# Side-chain replacements in a minibinder against NusG

The target is the NusG antitermination factor from Spirochaetota.

Target sequence: MNYYSMQVITRQEKRFMQLAENAIAQFEKEQGVEITGKLLWPRRSLKIRKRGKTTQEQAPIFPGYLFWQAESLEPEVYWLLKRNSGFIRFLKSNYDIEPLTGASKELLVHFLNYGEVVGTSTVTFGTGDRIVVLSGPMKGLEGNIRKVNKRKGRAKIELMLYEQSFLIDFAFDGIKKAEGKEHE

Starting binder: MSEAEKVAERIFKKLLAEAKKYKDVDEFAYELFSFYREIKKKYADEGEVDNKELIKLVMKFLEKFKEIKASQ

A model of the two together, with the target as the first chain:
């Protein structure tokens, strides 16, 4: 299973997905073929407090990026995706398209294992208020945490997709152990 | 180049030489994709198809077609 990354206009990911899926469906109908594969939009959910109100809001984990999940990138899929409004380029470039490999692929698959919309991680705090991830999407990303807002329950995590860097907030809930102390 | 890529290029050259018969780039593209599917079926069972290179070839000929239509 491979993943092909594409850049689209930031904040137009949902619209692009709708256009692309409609174009693929129309092509399948007109040509009498079945296109295998799936367009993915990894997102995370946060609680947002605004003017005394709390709402649950989603945002992309990789702003401006979508992923085509398939065994291979077929020419008709490439054409159908590229032609939609909001398309910018395939990674690495339109001329050098490669499936995700190595750490970038592992990172994408990590989030997809929690679902296309990831939620709150469960954490505890050890000696010196060091964050310890017990479960959830932040698990395994502890070395990439750049800032912790304990009051809001957010950790700002640096993510790398090829050479593109993203600095994204992820939600957590703290748990206090019944006995109240970490083990050495 | 693989044998599949050589065959595709020959066919796409012939199709481009008949550019007048196609109304727009979509009609031409769908014909290219139809031949691509036949080529892939013929050679893919033997692991001889490189989709990255075939995509480059398809896009090369689509751009050539656009240039021809723009000059008419």
């Amino acid at each position: 299973m491979n993943y092909y990354s594409m850049q689209v206009i930031t904040r137009q990911e949902k619209r692009f997905m709708q256009l692309a899926e409609n174009a693929i469906a129309q092509f399948e109908k007109e040509q009498g073929v079945e296109i295998t594969g799936k367009l993915l939009w990894p997102r995370r959910s946060l609680k947002i407090r605004k003017r005394g109100k709390t709402t649950q809001e989603q945002a992309p984990i990789f702003p401006g990026y979508l992923f085509w999940q398939a065994e291979s990138l077929e020419p008709e899929v490439y054409w159908l995706l590229k032609r939609n409004s909001g398309f910018i380029r395939f990674l690495k470039s339109n001329y050098d398209i490669e499936p995700l490999t190595g750490a970038s692929k592992e990172l994408l698959v990590h989030f997809l294992n929690y679902g296309e919309v990831v939620g709150t991680s469960t954490v505890t705090f050890g000696t010196g208020d060091r964050i310890v991830v017990l479960s959830g999407p932040m698990k395994g990303l502890e070395g990439n945490i750049r800032k912790v807002n304990k009051r809001k329950g957010r950790a700002k995590i640096e993510l790398m997709l090829y050479e593109q860097s993203f600095l994204i907030d992820f939600a957590f809930d703290g748990i206090k152990k019944a006995e109240g102390k970490e083990h050495e | 180049m693989s044998e599949a890529e050589k065959v595709a290029e020959r066919i796409f050259k012939k199709l481009l030489a008949e550019a007048k018969k196609y109304k727009d780039v979509d009609e031409f593209a769908y014909e290219l994709f139809s031949f691509y599917r036949e080529i892939k079926k013929k050679y893919a069972d033997e692991g001889e198809v490189d989709n990255k290179e075939l995509i480059k070839l398809v896009m090369k000929f689509l751009e050539k077609f656009k240039e021809i239509k723009a000059s008419q």

Nothing here rests on binding measurements; every structure and outcome is a prediction.

## 1. F35K and M59I

Binder F35, on helix 2, has no steady target contact, while M59, on helix 3, rests against target Y78, W79 and K82. For the F35K/M59I variant, predicted binding strength grows, making it the template.

K35 stays off the interface and I59 keeps only Y78. The stiffer isoleucine may fit better, or lysine may suit the binder's surface; the pair cannot separate these effects.

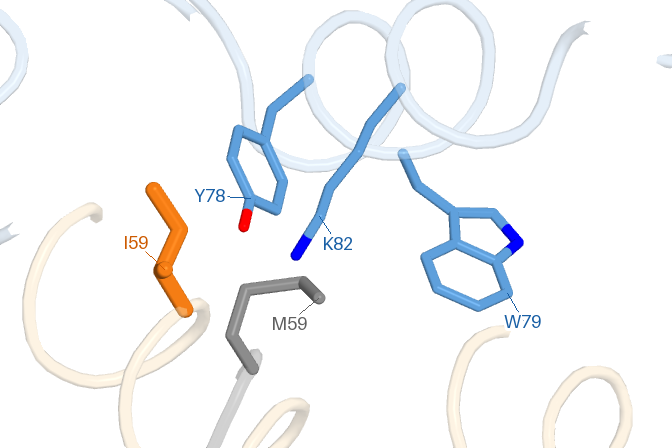
M59I beside target Y78, W79 and K82, with the old side chain gray, the new one orange and target residues blue. The close-ups each come from a single predicted structure, whose polar contacts are dashed; the text goes by what most predictions agree on, which may be fewer bonds.

## 2. Y36K

Binder Y36, on helix 2, hydrogen-bonds to target E74 and lies against E74 and P75. Compared with the template, Y36K is predicted to give a poorer binder and is dropped.

K36 forms a salt bridge with E74 and still touches P75. Complementary charge apparently cannot replace a flat ring that covers proline while donating a hydrogen bond.

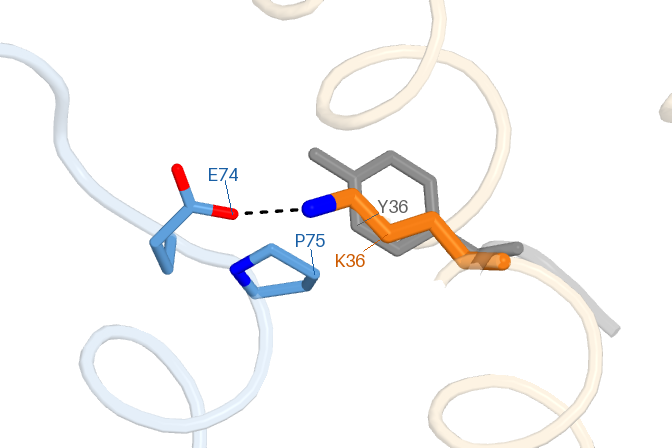
Y36K with target E74 and P75.

## 3. S2T

Binder S2 sits in the N-terminal loop, without steady target contact. Think of S2T as neutral for predicted binding; the template stays.

T2 is equally uninvolved, so little change is unsurprising.

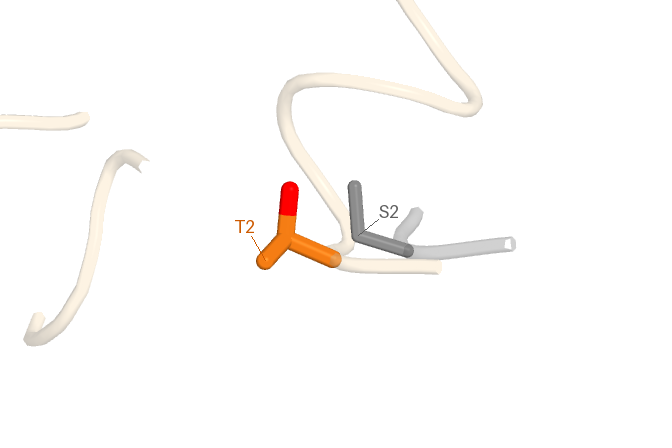
S2T, with no target residue close enough to draw.

## 4. Y36Q and I59Y

Binder Y36 engages target E74 and P75, and I59 touches Y78. According to the prediction, Y36Q with I59Y makes the binder much worse at holding the target, so neither stays.

No reliable binding arrangement emerges. Glutamine lacks the ring at 36, and tyrosine may be too bulky at 59.

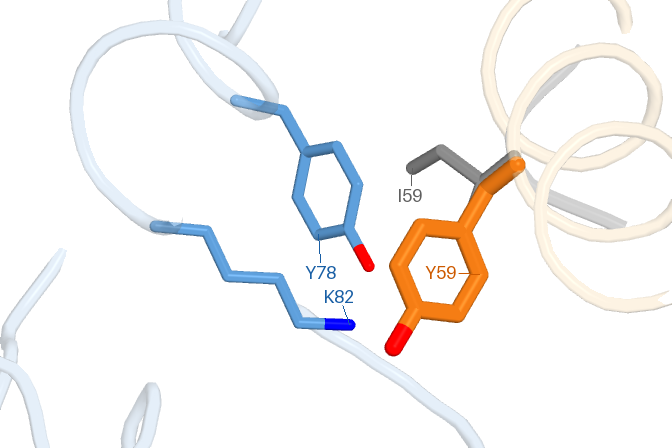
I59Y laid onto the template's pose, with target Y78 and K82.

## 5. F33Y and V58I

Binder F33, on helix 2, nestles against target P75, E76 and W79, while V58, on helix 3, touches P75. Note that F33Y with V58I is expected to weaken the complex greatly; both are discarded.

The binder's placement becomes uncertain. Both replacements add bulk near P75, so crowding is plausible.

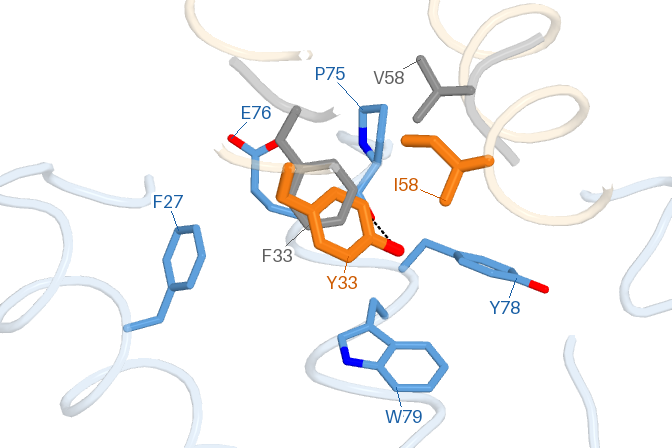
F33Y and V58I with target F27, P75, E76, Y78 and W79.

## 6. Y30E and I59M

Binder Y30, on helix 2, leans on target F27, and I59 on Y78. If the binder takes on Y30E and I59M, its engagement will likely be severely impaired, so the template stands.

The model cannot dock it confidently. Since the starting binder docks with M59, I suspect Y30E, which trades an aromatic contact for a charge.

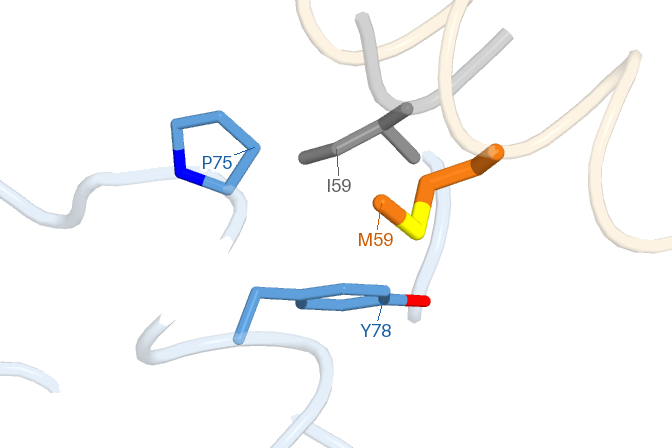
I59M with target P75 and Y78.

## 7. D26Q and F33Y

Binder D26, on helix 2, forms a salt bridge with target R83, and F33 covers P75, E76 and W79. For D26Q with F33Y, predicted binding strength shrinks sharply, and the pair is dropped.

There is no trustworthy pose to inspect. Glutamine lacks the charge that complements R83, while tyrosine's hydroxyl may be awkward to bury.

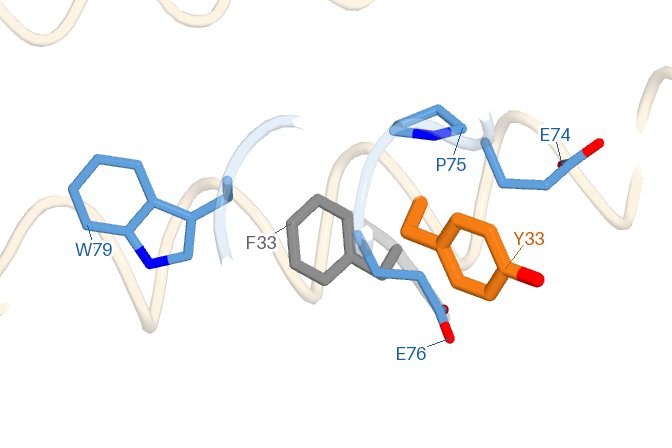
F33Y with target E74, P75, E76 and W79.

## 8. F33Y and R37K

Binder F33 meets target P75, E76 and W79, and R37, a helical turn along, pairs with the charge of E76. Against the template, F33Y with R37K is predicted to give a far poorer binder and is set aside.

Docking is again uncertain. F33Y recurs in three large losses, making it the likely culprit, although it is never tested alone.

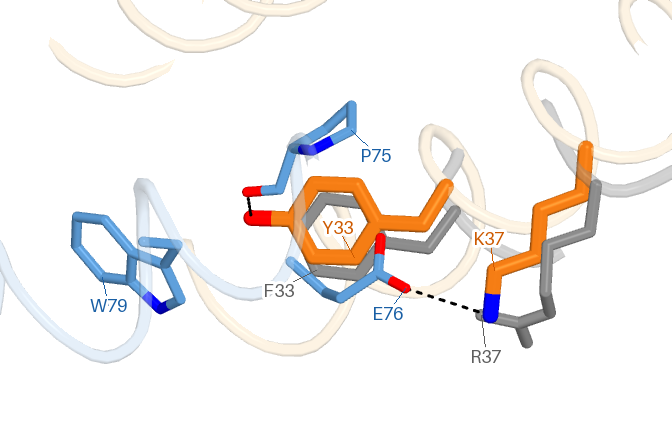
F33Y and R37K with target P75, E76 and W79.

## 9. S2T and V58T

Binder S2 is away from the interface, and V58 touches target P75. Think of S2T with V58T as an upgrade to predicted binding; this becomes the template.

T58 keeps P75, which binder I59 now also reaches. Binder D26 and Y30 settle against target W79 as V25 leaves it. Because S2T alone is neutral, V58T probably accounts for the gain, perhaps by offering valine's shape with more polarity.

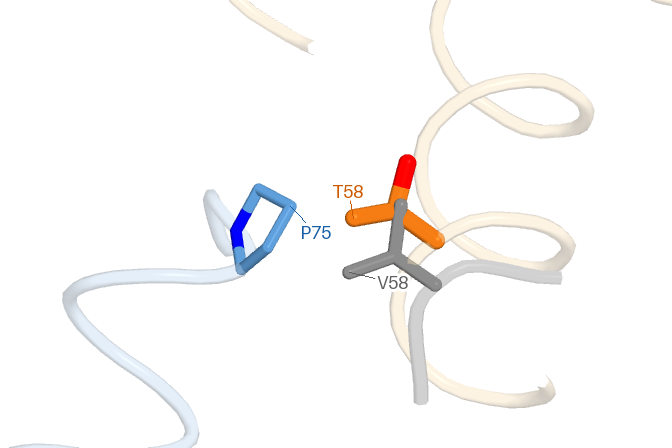
V58T with target P75.

## 10. K40F and L62I

Binder K40, on helix 2, forms a salt bridge with target E74; L62, on helix 3, lies against Y78 and W79. According to the prediction, K40F with L62I makes the binder far worse at holding the target, so neither is kept.

No dependable complex appears. Phenylalanine cannot balance the charge on E74, and isoleucine's earlier branching may fit the rings poorly.

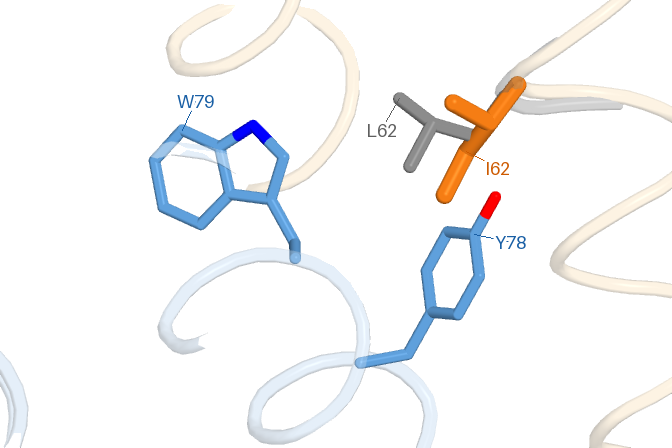
L62I laid onto the template's pose, with target Y78 and W79.

## 11. Y36R and I59V

Binder Y36 engages target E74 and P75, while I59 spans P75 and Y78. Y36R with I59V is expected to weaken the complex greatly and is discarded.

The pose is unresolved. Every replacement tried at 36 removes the ring and accompanies a loss, though valine's shorter reach could also matter here.

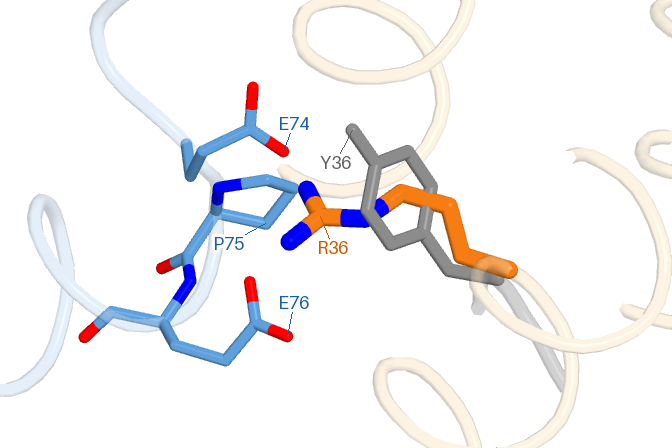
Y36R laid onto the template's pose, with target E74, P75 and E76.

## 12. F33W and R37H

Binder F33 contacts target F27, P75, E76 and W79, and R37 forms a salt bridge with E76. If the binder takes on F33W and R37H, its engagement will likely be badly impaired; the template stays.

The model finds no convincing placement. Tryptophan may overfill the site, and histidine, shorter and mostly uncharged, is a doubtful substitute for arginine.

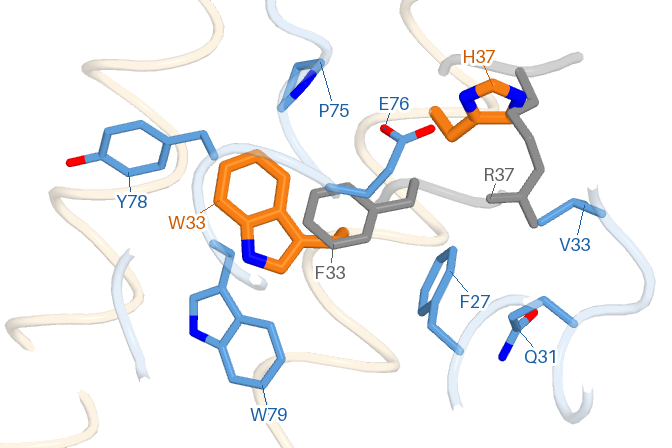
F33W and R37H with target F27, Q31, V33, P75, E76, Y78 and W79.

## 13. K60M

Binder K60, on helix 3, has no steady target contact. For the K60M variant, predicted binding strength grows, and it becomes the template.

M60 also stays off the target. Binder V25 regains target W79, D26 hydrogen-bonds to W79 instead of merely resting on it and leans on R83, and Y30 leaves W79. The effect seems indirect, and the contacts do not reveal its cause.

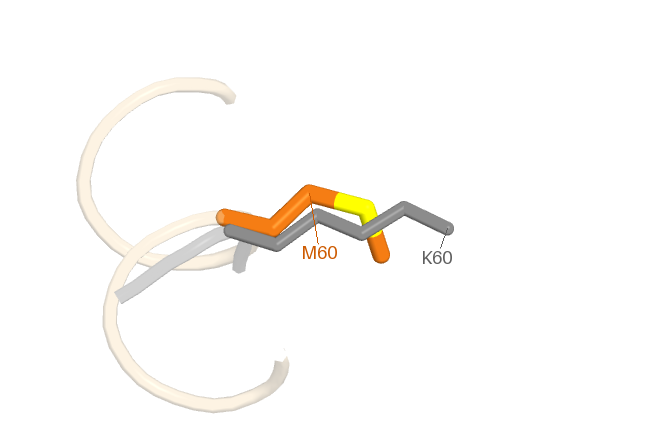
K60M, with no target residue close enough to draw.

## 14. E3L and R10E

Binder E3 and R10, on helix 1, make no steady target contacts. Against the template, E3L with R10E is predicted to give a much poorer binder and is dropped.

Neither new residue reaches the target. However, binder Y30 gains target E30, Q31 and W79, while V25 loses W79 and D26 loses its W79 hydrogen bond and packing against R83. Why these distant replacements shift the interface is unclear.

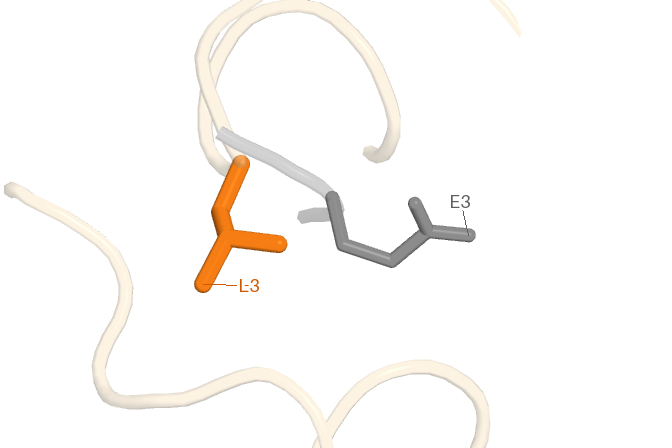
E3L, with the template laid onto the new pose and no target residue close enough to draw.

## 15. A29K and K52N

Binder A29, on helix 2, touches target W79, and K52, on helix 3, forms a salt bridge with E98. Think of A29K with K52N as a major downgrade to predicted binding; neither stays.

K29 keeps W79 and pairs with E76, while N52 only grazes target Y4, I97, E98 and P99. Binder K56 takes over E98, but Y30 loses F27, and D26 loses its W79 hydrogen bond and packing against R83. The new salt bridges apparently cannot compensate.

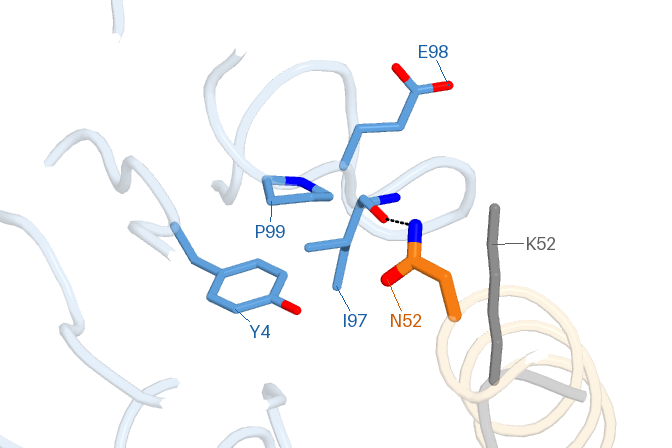
K52N with target Y4, I97, E98 and P99.

## 16. V25I and F33A

Binder V25, on helix 2, touches target W79, while F33 spans F27, P75, E76 and W79. According to the prediction, V25I with F33A makes the binder worse at holding the target, so the template stands.

I25 keeps W79, but A33 reaches only E76. Binder Y30 gains target L80, and R37 loses target V33. Removing the ring probably leaves a hollow.

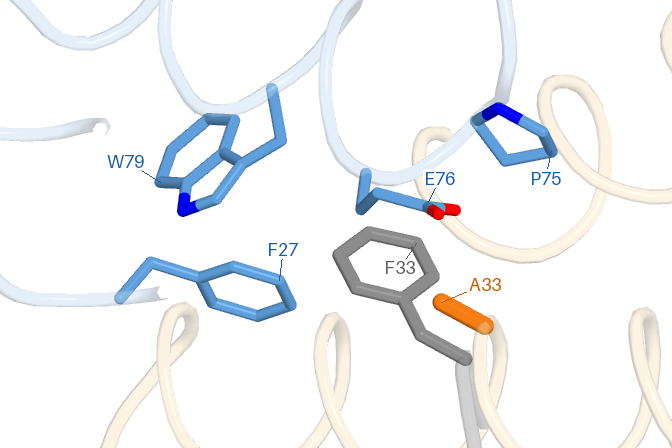
F33A with target F27, P75, E76 and W79.

## 17. F33M and I59M

Binder F33 meets target F27, P75, E76 and W79, and I59 meets P75 and Y78. F33M with I59M is expected to weaken the complex greatly and is discarded.

M33 loses F27 and W79, and M59 trades P75 for L73. Among other shifts, binder R37 loses its salt bridge with target E76. Flexible methionines may define the fit less well, though size alone cannot explain why the F33A design suffers less.

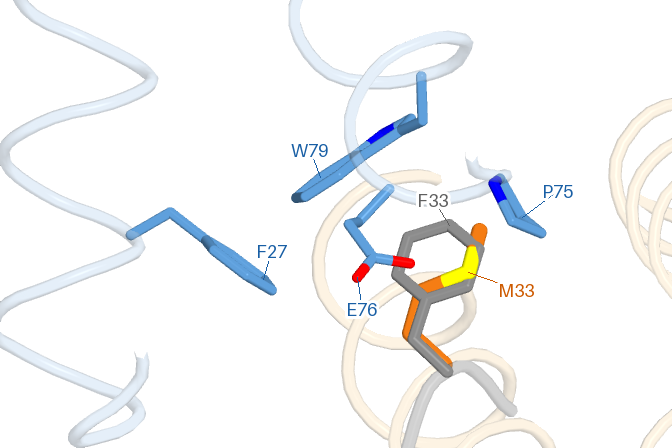
F33M with target F27, P75, E76 and W79.

## What this target wants

The best design is number 13, carrying S2T, F35K, V58T, M59I and K60M. It has a confidently modelled interface and is predicted to bind far better than the start.

Final binder: MTEAEKVAERIFKKLLAEAKKYKDVDEFAYELFSKYREIKKKYADEGEVDNKELIKLTIMFLEKFKEIKASQ

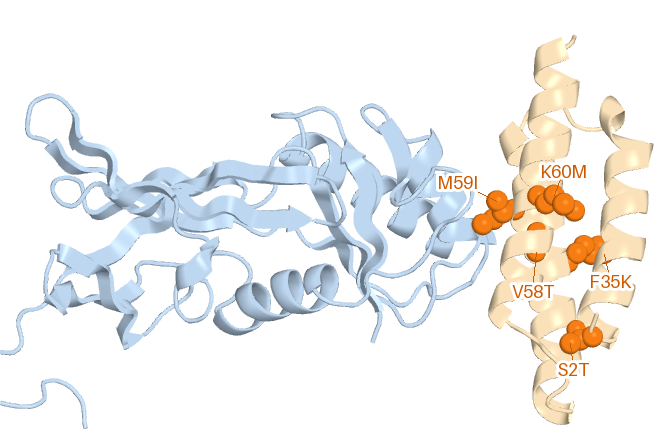
The final complex, with the target pale blue, the binder pale orange and side chains that differ from the start as orange spheres.

The predictions favor close packing by binder helices 2 and 3 around target P75, Y78 and W79. That means phenylalanine at binder position 33, tyrosine at 30 against target F27, and tyrosine at 36 against E74 and P75. Compact T58, I59 and L62 cover P75 and the neighboring rings, while V25 and A29 flank W79 and I55 meets E74 and P75.

Around this patch, the modelled interface pairs opposite charges: binder D26 with target R83, R37 with E76, K40 with E74, K52 with E98, and E63 with K82. Most were tested only in paired replacements, and E63 not at all, so their individual worth is uncertain.

The predictions argue against resizing F33, trading interface rings for charges, or adding bulk at 58 and 59. They also favor checking positions off the interface, since replacements there move predicted binding in both directions.